# Mutating a minibinder against invasion protein IalB

This site on invasion protein IalB, from Hyphomicrobiales, posed a problem of mixed chemistry. Built largely of strands, it set greasy side chains beside charged ones and exposed backbone groups. A partner covering such a surface has to bury the nonpolar parts while compensating any polar group that it cuts off from water.

The target sequence: MRMKFTAALLALFSTALAPFQANAQLSLTGVVRSQHGGWAVVCDTPAGAPGEQCILRQSFLAADRPEMGLTIVAIKTTDGKAKLLRVIAPLGVLLYVPLDGGKNWLGGLSLTIDGNNLGKVPFVRCFNDGCYAEVPLDSTVRIAGKDVMLEDALSNGKRAIFAVFDTVDAEKAGVGFDVDLTGFGEGFKALQ

The starting binder, of 64 residues: MVEMTKMTLEEYKELLKSLSEEERESLPIFGIDVDDDNVSGYYVIRIKMEDGKNYYFVYAIPKK

All structures and binding outcomes here were computed, and none was measured in an experiment. Each mutant was made from, and compared with, the best design so far, called the baseline.

1. The Ser26Gln mutant and the baseline were predicted to bind about the same. In the binder's second helix, serine had rested against target Gly102. The longer glutamine kept that contact and hydrogen-bonded to the backbone of target Gly101, but the salt bridge from binder Glu25 to target Lys103 disappeared. Gain and loss may have cancelled, and serine stayed.

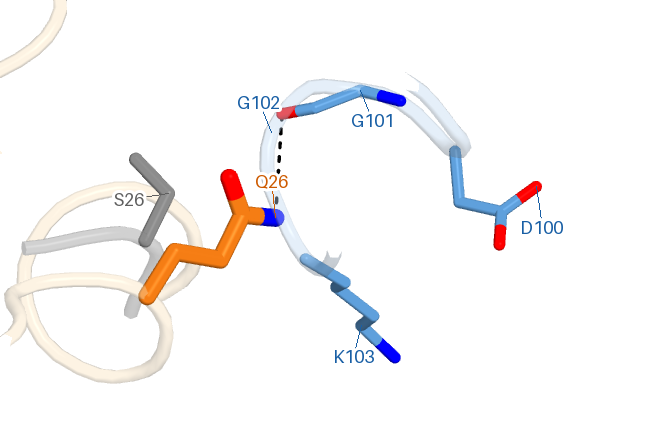
Ser26Gln is shown with the old side chain in gray, the new one in orange, and target Asp100, Gly101, Gly102 and Lys103 in blue. These views use one predicted model apiece and draw its polar contacts as dashes; the text follows the consensus of the predictions, so the two can differ.

2. Asn38Tyr weakened predicted binding. This loop asparagine had formed a hydrogen bond with target Asp147, whereas the mutant could not be placed reliably on the target. A bulky ring probably could not reproduce the small amide's interaction, and the mutation was dropped.

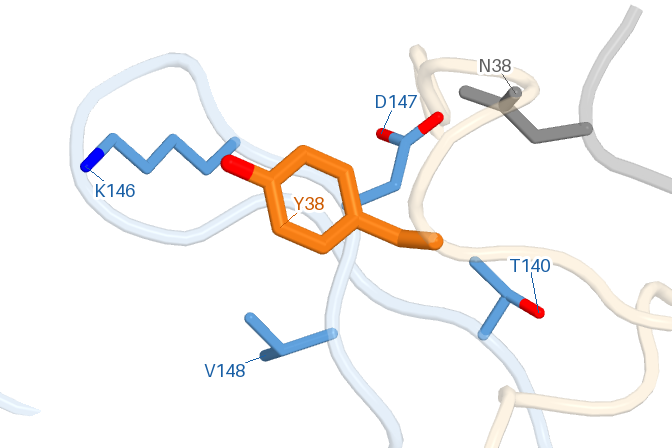
Asn38Tyr is overlaid on the earlier pose, near target Thr140, Lys146, Asp147 and Val148.

3. Carrying Ile32Leu/Pro62Val, the binder was essentially unchanged in modelled binding. In the loop, leucine kept isoleucine's contacts with target Leu118 and Gly119 and added Asn117. In the third strand, valine lay against target Met149 as proline had, and gained backbone hydrogen bonds to target Asp138 and Thr140. The extra contacts brought no clear net benefit, and neither mutation was kept.

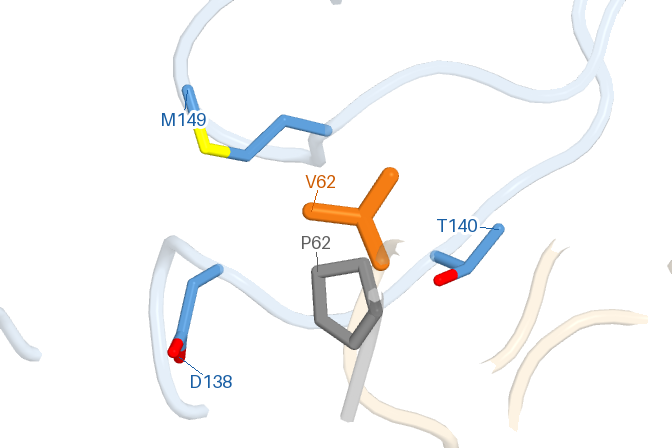
Pro62Val is shown with target Asp138, Thr140 and Met149.

4. Tyr59Phe versus the baseline gave the predicted advantage to the mutant. Both rings, projecting from the third strand, nestled against target Val121, Val135, Pro136 and Ser139, so the contacts alone did not explain the gain. Plausibly this mostly nonpolar patch preferred a ring with no hydroxyl to strip of water. The mutant became the baseline.

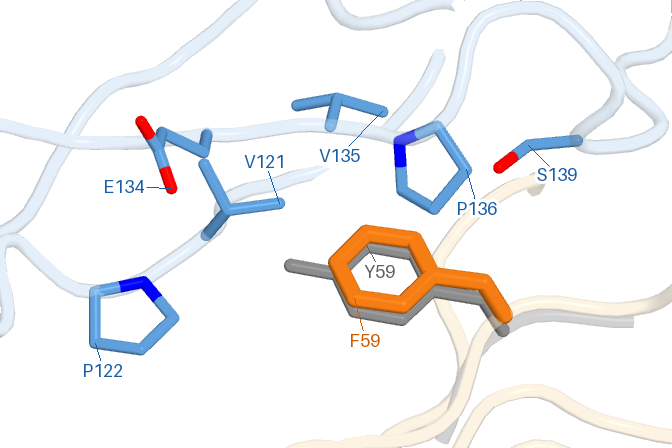
Tyr59Phe is shown among target Val121, Val135, Pro136 and Ser139.

5. The Pro62Met mutant was predicted to bind the target better. Where proline had touched target Met149, methionine stretched across Thr140, Asp147, Val148 and Met149, and its backbone hydrogen-bonded to target Asp138 and Thr140. Elsewhere, binder Asn38 gained packing against target Asp147, while binder Ile47, Met49 and Tyr55 lost contact with target Pro122, Pro98 and Gly102, respectively. Valine had made the same backbone bonds in a double mutant that only tied, so methionine's longer reach was the likelier source of the gain. Met62 joined Phe59 in the baseline.

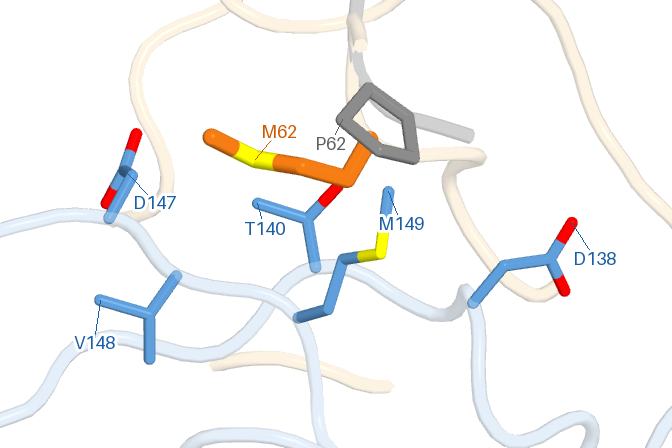
Pro62Met is shown with target Asp138, Thr140, Asp147, Val148 and Met149.

6. Asp33Gln greatly weakened computed binding and was discarded. The loop aspartate had hydrogen-bonded to target Arg142 through its backbone, which glutamine could in principle also do, yet no dependable complex emerged. Perhaps the negative charge had complemented the arginine, or the short side chain had helped shape the loop.

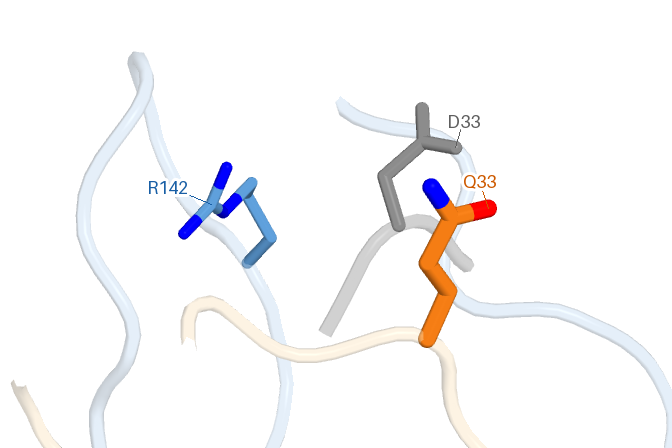
Asp33Gln is overlaid on the earlier pose beside target Arg142.

7. With Ala60Ser, the binder was severely impaired in predicted binding. The backbone of this third-strand alanine had paired with target Thr140, and the mutant's position on the target was uncertain. An added hydroxyl might have competed for those hydrogen bonds or been costly to bury, though the contacts did not account for so large an effect. Alanine remained.

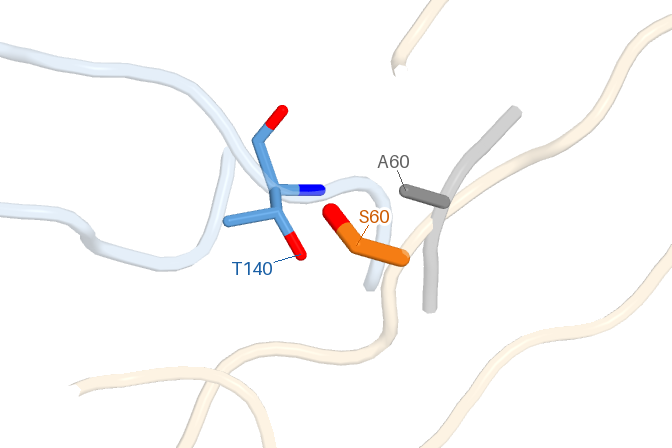
Ala60Ser is overlaid on the earlier pose beside target Thr140.

8. Between Pro28Ser/Met49Arg and the baseline, the computed advantage went to the mutant. The loop proline had only grazed target Trp105, whereas serine hydrogen-bonded to it. In the second strand, methionine had made no consistent target contact, and arginine just brushed target Gly101. Binder Met4 gained contact with target Glu134 and binder Tyr55 regained target Gly102, while binder Phe30 lost target Lys120. The new hydrogen bond was an attractive explanation, but neither mutation was tested alone. Both were carried forward.

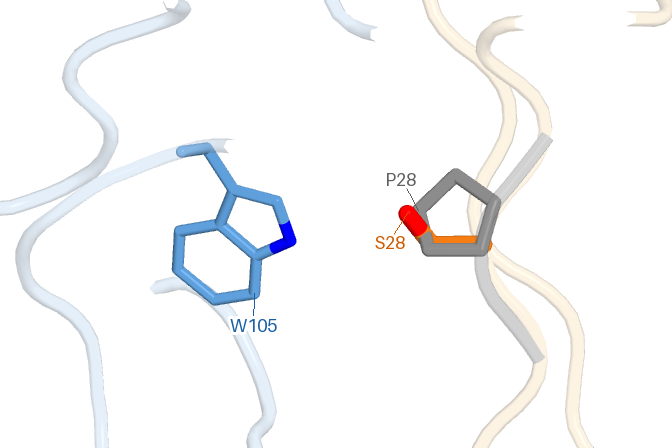
Pro28Ser is shown next to target Trp105.

9. The Ile32Lys/Met62Arg mutant was modelled as binding the target worse. Isoleucine had lain along target Asn117, Leu118 and Gly119, but lysine sat against target Arg142, bringing positive charges together. Arginine preserved methionine's packing and its backbone pairing with target Asp138, while trading the hydrogen bond to target Thr140 for one to the Asp147 backbone. Binder Ser28 and Asn38 lost their hydrogen bonds to the target, and binder Val34 left target Val141. Charge repulsion may have contributed, although the two mutations could not be separated. Neither was kept.

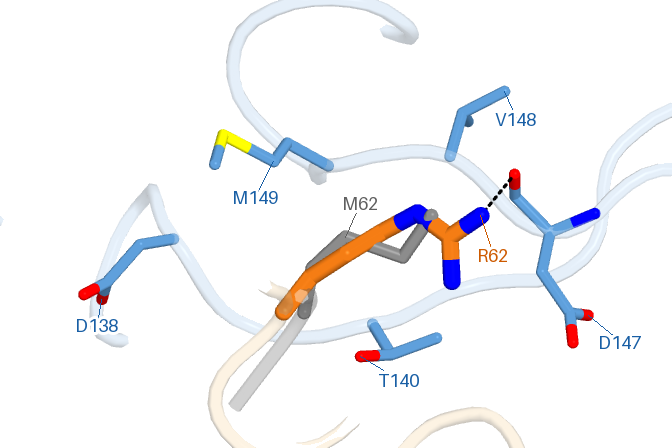
Met62Arg is shown with target Asp138, Thr140, Asp147, Val148 and Met149.

10. The Met62Pro mutant was predicted to bind far more weakly than the baseline, and it had no trustworthy bound arrangement. Proline lacks both a backbone amide hydrogen and the reach that had carried methionine across target Thr140, Asp147, Val148 and Met149. Earlier designs had nevertheless accommodated proline here, so its cost may have depended on the Ser28 and Arg49 now in the binder. Methionine stayed.

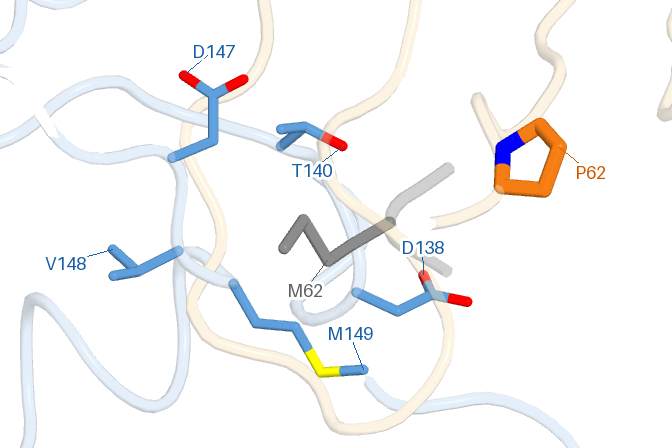
Met62Pro is overlaid on the earlier pose, near target Asp138, Thr140, Asp147, Val148 and Met149.

11. Phe59Gly/Met62Pro sharply reduced expected binding and left the complex poorly defined. Glycine removed the ring that had covered target Val121, Val135 and Pro136, and it also tends to loosen strands. Since proline at binder position 62 had been very damaging alone, glycine's share could not be judged. The baseline stood.

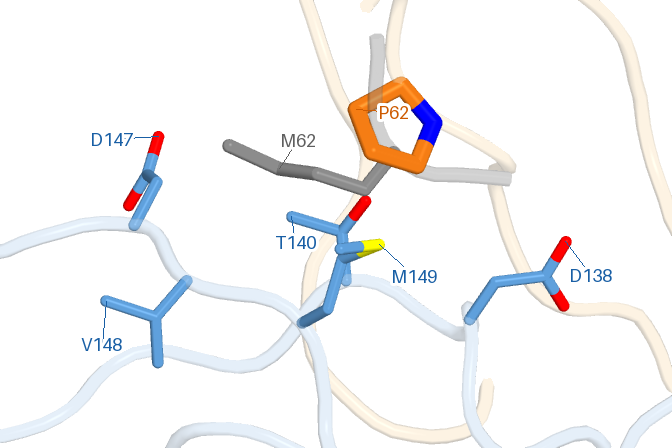
Met62Pro is shown among target Asp138, Thr140, Asp147, Val148 and Met149.

12. Carrying Met1Gly/Met62Pro, the binder was heavily impaired in modelled binding and could not be positioned with confidence. Its first methionine had only skimmed target Arg125 and Glu134, leaving little contact to lose there. Replacing binder Met62 was probably enough to explain the result, and both mutations were set aside.

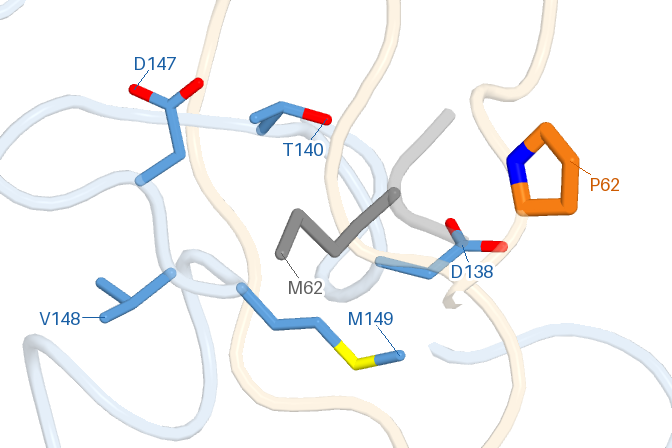
Met62Pro is laid onto the earlier pose, with target Asp138, Thr140, Asp147, Val148 and Met149.

13. Glu25Asp/Met62Gln versus the baseline gave a large predicted advantage to the baseline, which was retained. In the second helix, glutamate had packed against target Lys103 and formed a salt bridge that the shorter aspartate might struggle to make. Glutamine roughly matched methionine's length but would bring a polar amide toward target Val148 and Met149. With no reliable structure, and neither mutation tried alone, either could have been responsible.

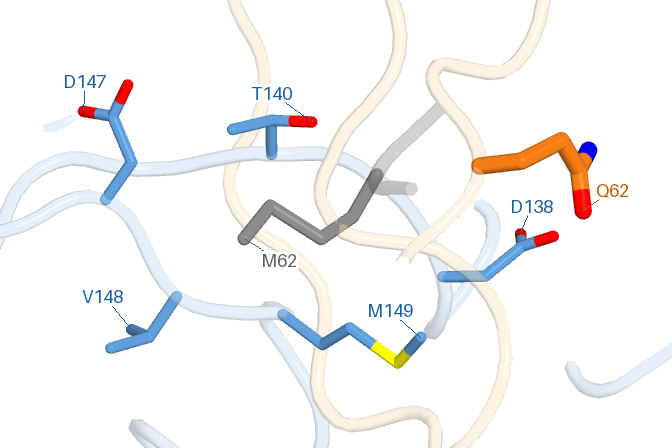
Met62Gln is overlaid on the earlier pose, near target Asp138, Thr140, Asp147, Val148 and Met149.

14. The Met62Lys mutant was computed to bind the target far worse, with no settled placement, and was dropped. Although target Asp138 and Asp147 lay nearby, a positive charge apparently could not substitute for methionine's nonpolar packing. Arginine had retained that packing in a double mutant with a smaller loss, so charge alone was unlikely to explain the severity.

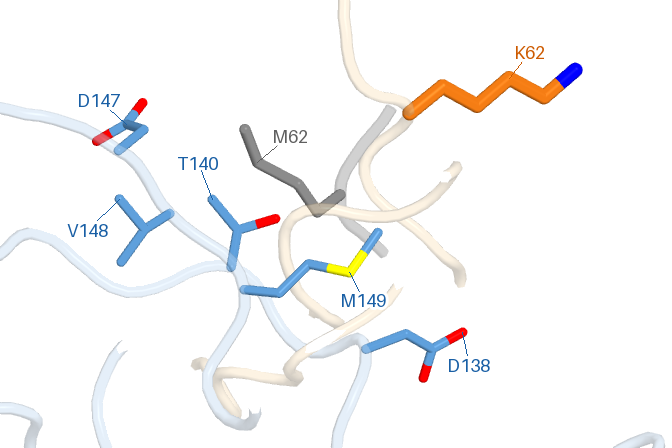
Met62Lys is laid onto the earlier pose, with target Asp138, Thr140, Asp147, Val148 and Met149.

15. The Ile47Glu mutant was predicted to bind much more weakly than the baseline and gave no credible complex. This second-strand isoleucine had made only glancing contact with target Val124, too little to explain the loss. In the starting design it had rested on target Tyr96 and Pro122, so glutamate may have put a charge in nonpolar surroundings, or it may have unsettled the binder's own sheet. Isoleucine was kept.

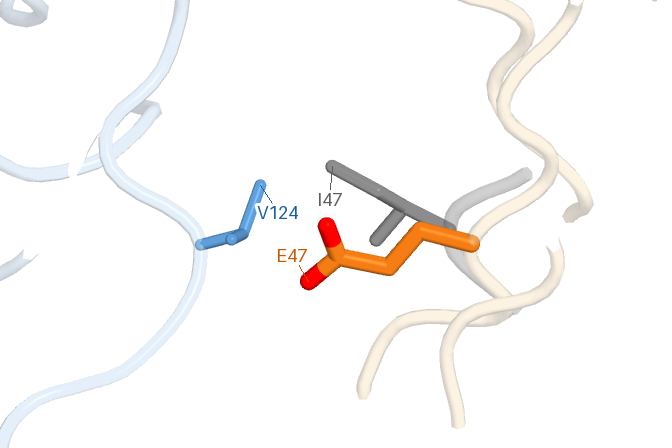
Ile47Glu is overlaid on the earlier pose beside target Val124.

The best design overall was mutant 8, carrying Pro28Ser/Met49Arg/Tyr59Phe/Pro62Met. It was predicted to bind far better than the starting binder, and its interface was modelled with confidence.

The final sequence: MVEMTKMTLEEYKELLKSLSEEERESLSIFGIDVDDDNVSGYYVIRIKREDGKNYYFVFAIMKK

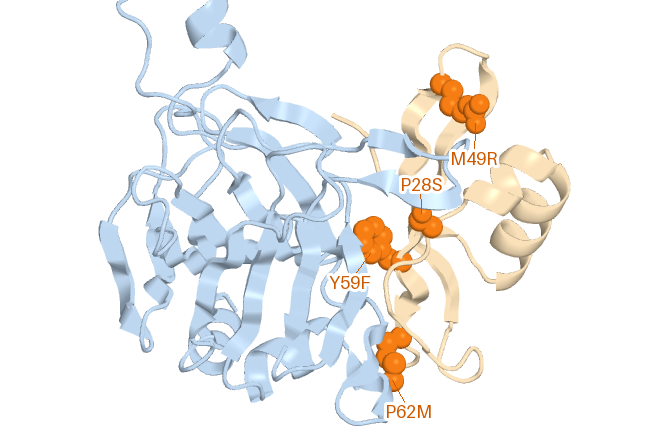
The whole final complex is shown with the target in pale blue, the binder in pale orange, and the side chains that differ from the start as orange spheres.

The predictions favored a binder that combined nonpolar packing with backbone pairing. Its third strand did best with phenylalanine at 59 against target Val121, Val135 and Pro136, alanine at 60 paired with target Thr140, and a long, uncharged methionine at 62 reaching target Val148 and Met149. Binder Phe30, Tyr43, Tyr55 and Phe57 supplied further aromatic packing, and binder Gly31 paired with the backbone of target Leu118, though none of these was varied.

Around that core, the predictions favored short polar side chains in the binder's loops: Asp33 by target Arg142 and Asn38 by target Asp147. Binder Ser28, bonded to target Trp105, was supported only together with Arg49. The changes to avoid, as modelled, were proline or lysine at binder position 62, serine at 60, glutamine at 33, tyrosine at 38 and glutamate at 47. Double mutants also cautioned, less directly, against a positive charge at 32, a shorter acid at 25, and glutamine or arginine at 62.